Designing a minibinder for a Deferribacter anti-sigma factor antagonist

The target is an anti-sigma factor antagonist from Deferribacter, or possibly one domain of it: MDILRKEENGIITFKVNSLRIDASVVGELKDVVVKDIVEGAKIILDLNNVEYMDSTSLSVLVFFYKEAKQKGAIFKIVTNNDKVLSIFITTGLIRALEIVKDYDEAVKEILEGS

The starting binder is: VTPEEAERAERNAQAIGAIAVLFAYIRQAPDKEGPLVTSLRDAIVRQIKSDDDEPTNDEVFDALRTLQRAQQ

A model of the two together, with the target as the first chain:
């Protein structure tokens, strides 16, 4: 699984360059991202290239959100992919997680909320 | 890590596992807007948005029991 990490203006962005995230690969994503979920962290998970997630991989997004909340960190998901957004709507994640369609808007929200 | 922190972490991990089971059910359900699926989705959202990790307030385990009874 191809995960690109960049850090700009105190925000760490993980971009997943895979069409699918499932139980067979989600452990790698979990291990990479969780290392940066520290107190005061500002994290964006960019899923714009992702079009499918299974139920196990969706639950890892919940883990990231709750870990960030526990640490006083910010965790936002960025995607404008309609297939993944439909999954978030069906599961209720659209109502529970911080999901933003535009990357630049997510950055703006983090910087203005800081 | 205190014993209380370890127990909370274990309960959170169990809750996340239960959420994955509920996600699988909801996504395969023929009526995604029915009262059972709606109640499961709402329980998941409440669990995620809870501000406390109170060991006695695990909405998703109650939702799993509801699902099991409905399947009998």
């Amino acid at each position: 699984m191809d995960i690109l990490r960049k850090e700009e203006n105190g925000i760490i962005t993980f971009k997943v360059n895979s069409l699918r995230i499932d139980a067979s690969v989600v452990g790698e994503l979990k291990d990479v991202v969780v290392k940066d979920i520290v107190e005061g962290a500002k994290i964006i998970l960019d899923l714009n290239n992702v079009e499918y997630m299974d139920s196990t991989s969706l639950s890892v997004l919940v883990f990231f959100y709750k870990e960030a909340k526990q640490k006083g960190a910010i965790f936002k998901i960025v995607t404008n992919n309609d297939k993944v957004l439909s999954i978030f709507i069906t599961t209720g994640l659209i109502r529970a997680l911080e999901i933003v369609k535009d990357y630049d808007e997510a950055v703006k929200e983090i910087l203005e909320g800081s | 890590v205190t014993p209380e922190e370890a127990e909370r972490a274990e309960r959170n991990a169990q809750a996340i596992g239960a959420i994955a089971v509920l996600f699988a059910y909801i996504r395969q359900a023929p009526d995604k807007e029915g009262p059972l699926v709606t109640s499961l989705r709402d329980a998941i959202v409440r669990q995620i948005k809870s501000d406390d990790d109170e060991p006695t307030n695990d909405e998703v385990f109650d939702a799993l029991r509801t699902l099991q009874r409905a399947q009998q």

Every structure and outcome here is a computer prediction, and none has been confirmed by experiment.

Round 1 swaps Ile16 to Glu and Ile19 to Leu in the binder's first helix. Ile16 rests on target Ser59 and Phe63, and Ile19 on target Val62. The variant shows greatly reduced predicted binding. The pose shifts: Glu16 leaves Phe63, Leu19 moves to target Leu58, and binder Phe23 loses part of its packing. A charge may suit this greasy patch poorly. The starting design remains the incumbent, the best so far.

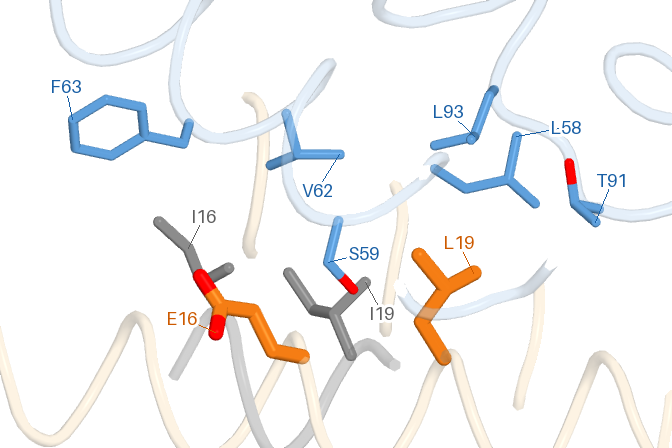
Ile16 to Glu and Ile19 to Leu near target Ser59, Val62 and Phe63, with old side chains gray, new ones orange and target residues blue. In every panel, a dashed line is a polar contact in that particular model; some don't hold up in repeat predictions, and the text doesn't count them.

Round 2 swaps Gln47 to Phe in helix 2 and Gln68 to Glu in helix 3. Gln47 makes a backbone hydrogen bond to target Lys66, while Gln68 has no lasting contact. Applied to the incumbent, the pair is predicted to favor binding, and both swaps are kept. Phe47 retains the bond and lies against target Val62 and Lys66. Covering nonpolar surface with a ring plausibly helps, though Glu68, still out of contact, may contribute.

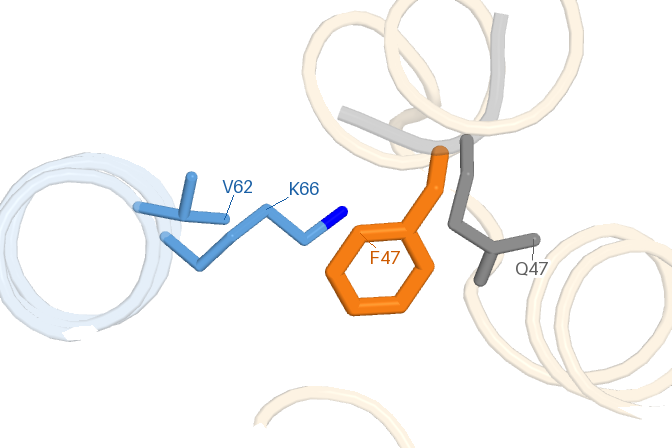
Gln47 to Phe beside target Val62 and Lys66.

Round 3 swaps Lys32 to Met in a loop and Ile48 to Lys in helix 2. Lys32 touches target Thr90, and Ile48 nestles among target Val62, Tyr65 and Ala96. The short version: likely much worse binding. No reliable pose emerges. Burying a charge in that hydrophobic pocket is the natural suspect.

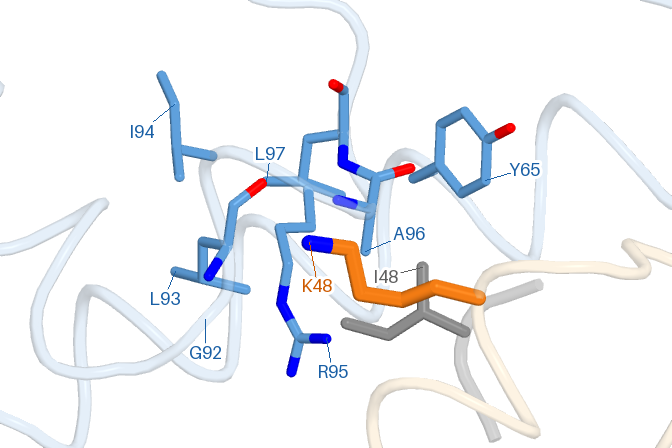
Ile48 to Lys, overlaid on the incumbent's pose, near target Tyr65, Ala96 and Leu97.

Round 4 swaps Asn12 to Arg in helix 1 and Leu40 to Ala in helix 2. Neither old residue consistently touches the target. The predicted effect on binding is favorable, and this becomes the incumbent. Arg12 lies along target Lys66 and hydrogen bonds to target Gln70, while binder Ile48 now reaches target Leu97. Arginine's length probably extends the interface, although Ala40 could help indirectly.

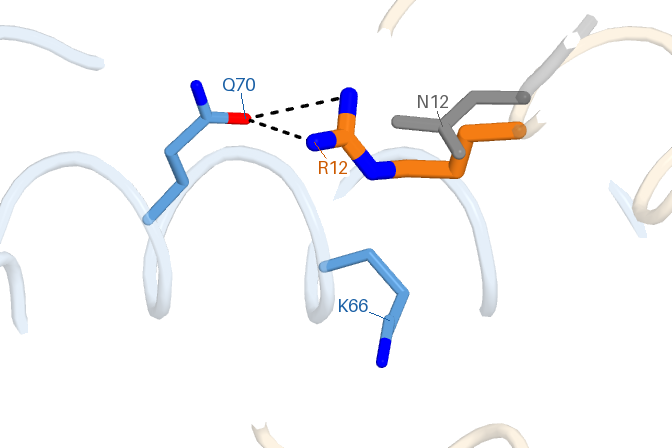
Asn12 to Arg beside target Lys66 and Gln70.

Round 5 swaps Arg12 to His and Ile26 to Gln, both in helix 1. Arg12 holds its new contacts, and Ile26 leans on target Thr90. Following these swaps, the modelled complex is far less stable. Its pose is uncertain, but shorter reach at 12 and lost nonpolar packing at 26 could both matter.

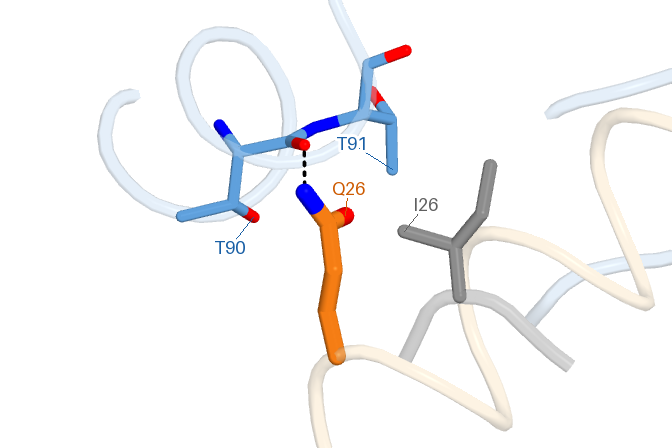
Ile26 to Gln near target Thr90 and Thr91.

Round 6 swaps Arg27 to Glu in helix 1 and Pro35 to Glu in helix 2. Arg27 hydrogen bonds to the backbone of target Met53 and touches target Ile87 and Thr91; Pro35 makes no regular contact. The variant shows essentially unchanged predicted binding and is not kept. Glu27 only grazes target Tyr52, so arginine's contacts seem to be worth less than they look.

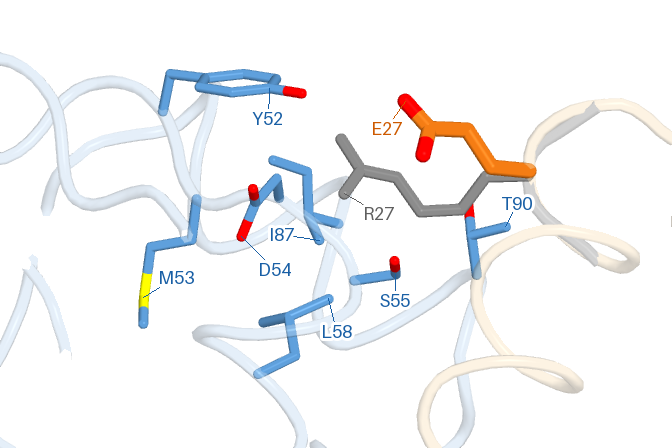
Arg27 to Glu near target Tyr52, Met53 and Ile87.

Round 7 swaps Gly34 to Ala in a loop and Gln71 to Lys in helix 3, both clear of the target. Applied to the incumbent, they are predicted to be about neutral and are set aside. Neither gains a contact, and the salt bridge to target Lys66 passes from binder Asp53 to Asp52, apparently an even trade.

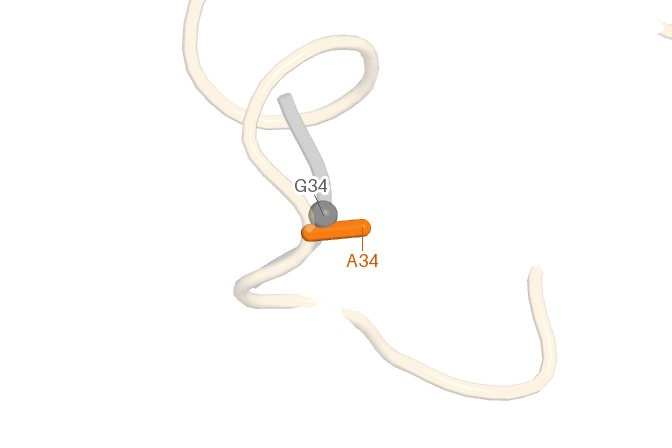
Gly34 to Ala, with no target residue close enough to draw.

Round 8 swaps Ile16 to Glu and Ile48 to Ala, replacing the isoleucines on target Phe63 and in the pocket by target Tyr65. The short version: likely much worse binding. Glu16 keeps Phe63 and finds a salt bridge with target Lys30, but Ala48 only skims the pocket. A methyl group probably leaves too much of it empty.

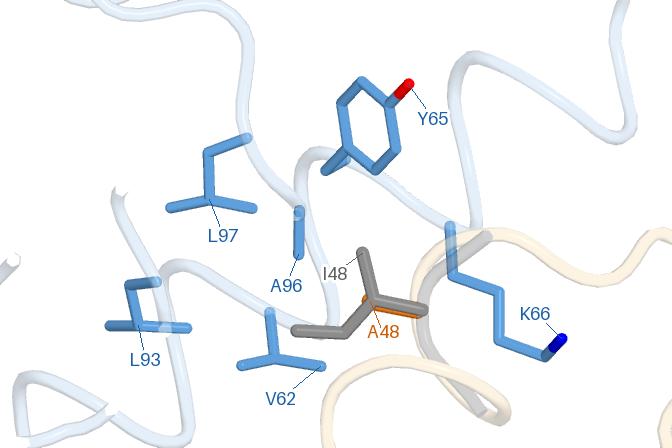
Ile48 to Ala among target Val62, Tyr65, Ala96 and Leu97.

Round 9 swaps Ile19 to Asn and, in helix 2, Arg41 to Glu. Ile19 now just brushes target Val62. Arg41 hydrogen bonds to the backbone of target Thr90 and rests on Thr91 and Gly92, close to the target's like-charged Arg95. The predicted effect is strongly detrimental. No dependable pose is found. Glutamate might seem a good partner for Arg95, but it cannot donate a hydrogen bond to a backbone carbonyl, which may matter more.

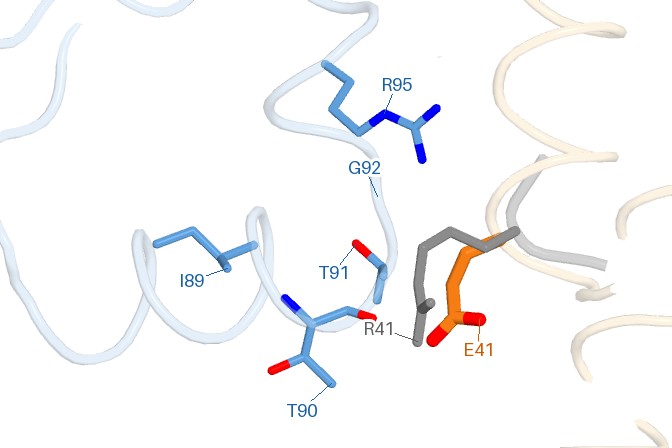
Arg41 to Glu near target Thr90, Thr91, Gly92 and Arg95.

Round 10 again swaps Arg41 to Glu, now with Val45 to Arg. Val45, a turn along helix 2, sits on target Gly92, Arg95 and Ala96. Following these swaps, the modelled complex is much less stable. The binder has no clear placement. Besides giving up the donor at 41, this probably crowds a positive charge against Arg95.

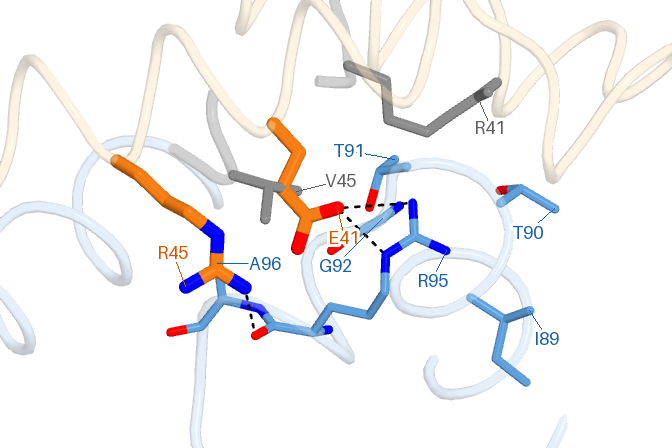
Arg41 to Glu and Val45 to Arg near target Thr90, Gly92, Arg95 and Ala96.

Round 11 revisits the residues facing target Thr90 through Ala96, swapping Arg41 to Lys and Val45 to Trp. The variant shows sharply reduced predicted binding. Lys41 preserves the bond to Thr90, but neither new residue touches target Gly92, and binder Asp42 loses its salt bridge with target Arg95. Tryptophan's bulk may hold the helix away.

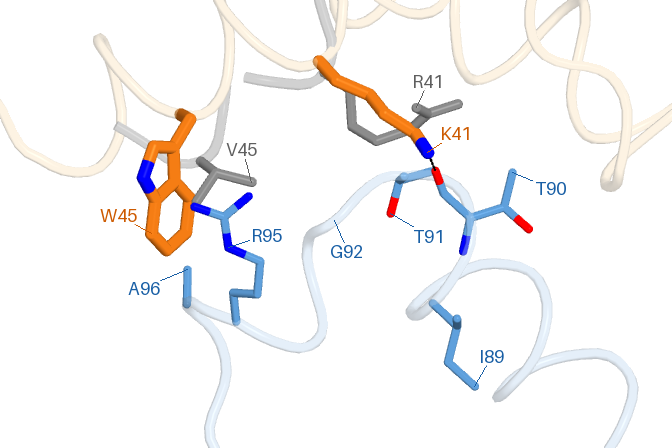
Arg41 to Lys and Val45 to Trp near target Thr90, Gly92, Arg95 and Ala96.

Round 12 swaps Ala24 to Met in helix 1 and Ile48 to Tyr. Ala24 makes a backbone hydrogen bond to target Ser55, and Ile48 fills the pocket by target Tyr65. Applied to the incumbent, the pair is predicted to disfavor binding heavily. No trustworthy pose results. Both side chains grow, and either could overfill its space.

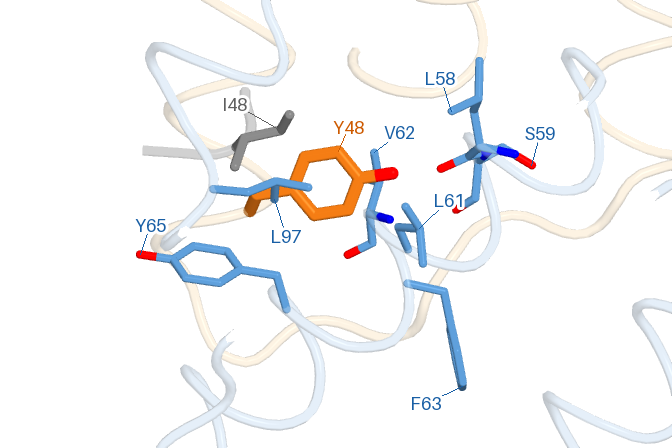
Ile48 to Tyr, overlaid on the incumbent's pose, near target Val62, Tyr65 and Leu97.

Round 13 swaps Ile16 to Glu and Arg27 to Met, residues that contact target Phe63 and Met53 respectively. The short version: likely worse binding. Glu16 again pairs with target Lys30, and Met27 settles on target Asp54 and Ser55. Since position 27 tolerated glutamate, suspicion falls on Glu16. The drop is smaller than in round 8, hinting that Ala48 carried its own cost there.

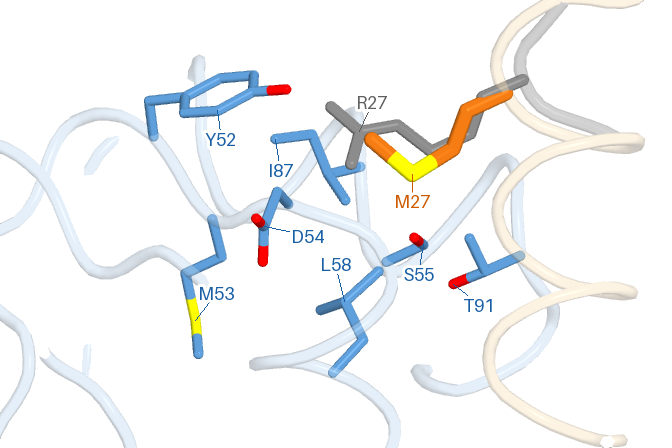
Arg27 to Met near target Met53, Asp54 and Ser55.

Round 14 swaps Arg12 to Lys and Ile16 to Val. The old residues touch target Lys66 and Gln70, and target Ser59 and Phe63, respectively. The predicted effect is detrimental. Lys12 keeps Gln70 and trades Lys66 for a salt bridge with target Glu67, while Val16 no longer reaches Phe63. The new ion pair apparently cannot repay the lost packing.

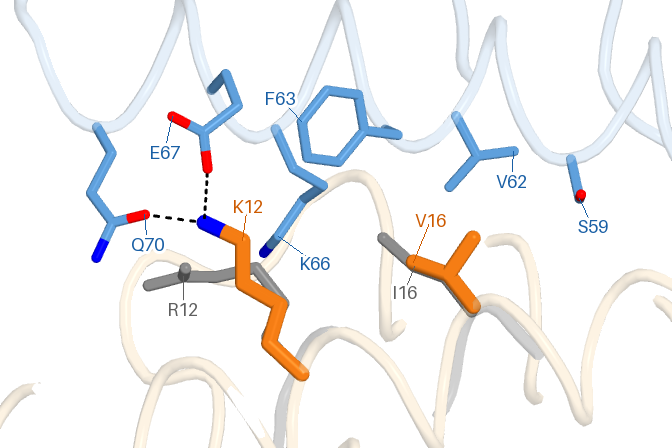
Arg12 to Lys and Ile16 to Val near target Ser59, Phe63, Glu67 and Gln70.

Round 15 swaps Val45 to Ala and Phe47 to Ala. Val45 covers target Gly92, Arg95 and Ala96, and Phe47 covers target Val62 and Lys66. Following these swaps, the modelled complex is far less stable. The pose is unresolved, probably because helix 2 sheds so much nonpolar surface at once.

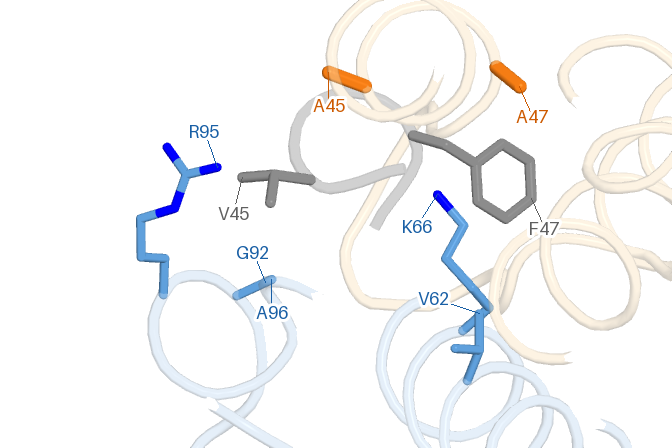
Val45 to Ala and Phe47 to Ala, overlaid on the incumbent's pose, near target Val62, Lys66 and Ala96.

Round 16 swaps Ile26 to Ser and Phe47 to Trp, which start out against target Thr90 and target Val62 and Lys66, respectively. The variant shows greatly reduced predicted binding. Ser26 loses its contact, and Trp47 keeps Lys66 but misses Val62. Serine may be too small and polar, and the larger ring may fit poorly.

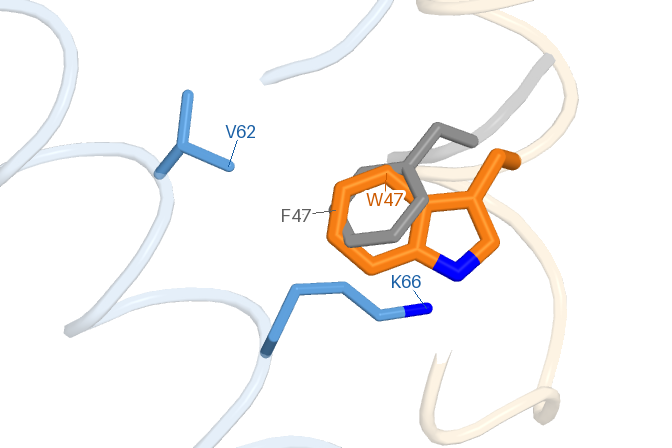
Phe47 to Trp beside target Val62 and Lys66.

Round 17 swaps Ala24 to Glu, at the backbone bond to target Ser55, and Phe47 to Leu, over target Val62 and Lys66. Applied to the incumbent, the pair is predicted to disfavor binding strongly. Glu24 adds a hydrogen bond to Ser55, but binder Arg27 loses its contacts and Leu47 retains only the backbone bond. Leucine seemingly cannot replace the flat ring.

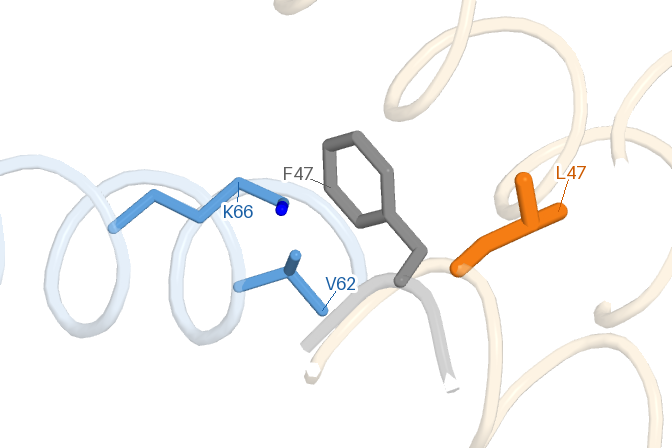
Phe47 to Leu beside target Val62 and Lys66.

Round 18 swaps Arg27 to Gln, at the bond to target Met53, and Gln71 to Leu, away from the interface. The short version: likely little change, so the incumbent stays. Gln27 hydrogen bonds to the backbones of target Met53 and Ser55, and Leu71 touches nothing steadily. Position 27 again looks forgiving.

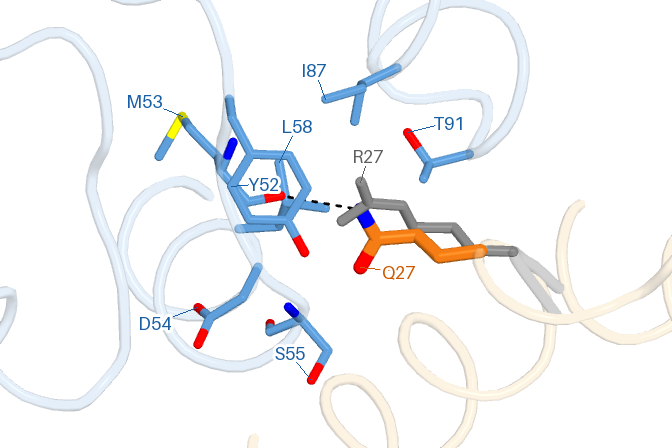
Arg27 to Gln near target Met53 and Ser55.

Round 19 swaps Ala24 to Leu, beside target Ser55, and Phe47 to His, on target Val62 and Lys66. The predicted effect is strongly detrimental. Leu24 keeps the backbone bond, while His47 holds Lys66 without reaching Val62. A smaller, more polar ring may cover this patch poorly, though the bulkier Leu24 could share the blame.

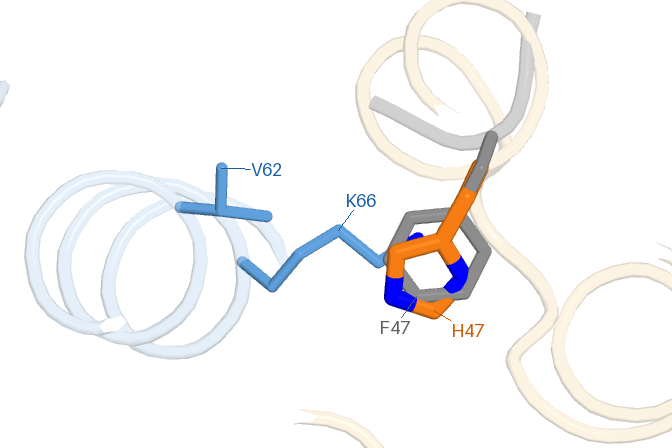
Phe47 to His beside target Val62 and Lys66.

The best design overall comes from round 4. It carries Asn12 to Arg, Leu40 to Ala, Gln47 to Phe and Gln68 to Glu, and is predicted to bind better than the start, with a confidently modelled interface: VTPEEAERAERRAQAIGAIAVLFAYIRQAPDKEGPLVTSARDAIVRFIKSDDDEPTNDEVFDALRTLERAQQ

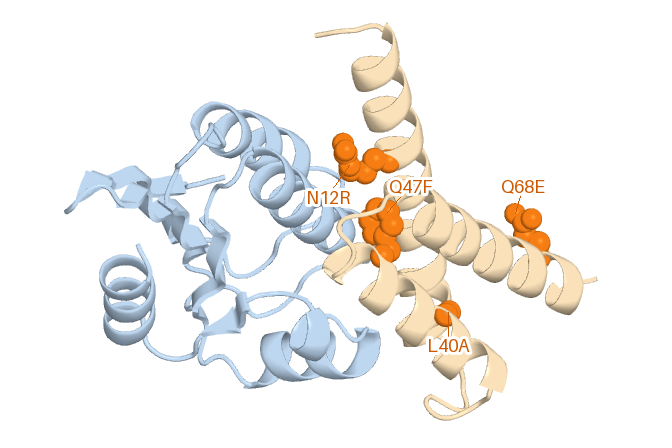
The final complex, with the target pale blue, the binder pale orange and side chains that differ from the start as orange spheres.

For this target, the predictions favor well-fitted hydrophobic side chains on the binder's first two helices: Ile16 on target Phe63, Ile26 on target Thr90, a compact Val45 by target Gly92 and Ala96, Phe47 across target Val62 and Lys66, and Ile48 in the pocket by target Tyr65. Binder Phe23, never swapped, packs broadly between target Leu58, Val62 and Leu93. Around this core, they favor Arg12 reaching target Gln70, Arg41 bonding to the backbone of target Thr90, and a small Ala24. Binder aspartates pair with target Lys66, Lys69 and Arg95, while position 27 accepts glutamate or glutamine.

Because swaps came in pairs, these individual preferences are inferences. The predictions argue against placing charges in the hydrophobic core, shrinking or enlarging its side chains, and giving up packing for an extra salt bridge.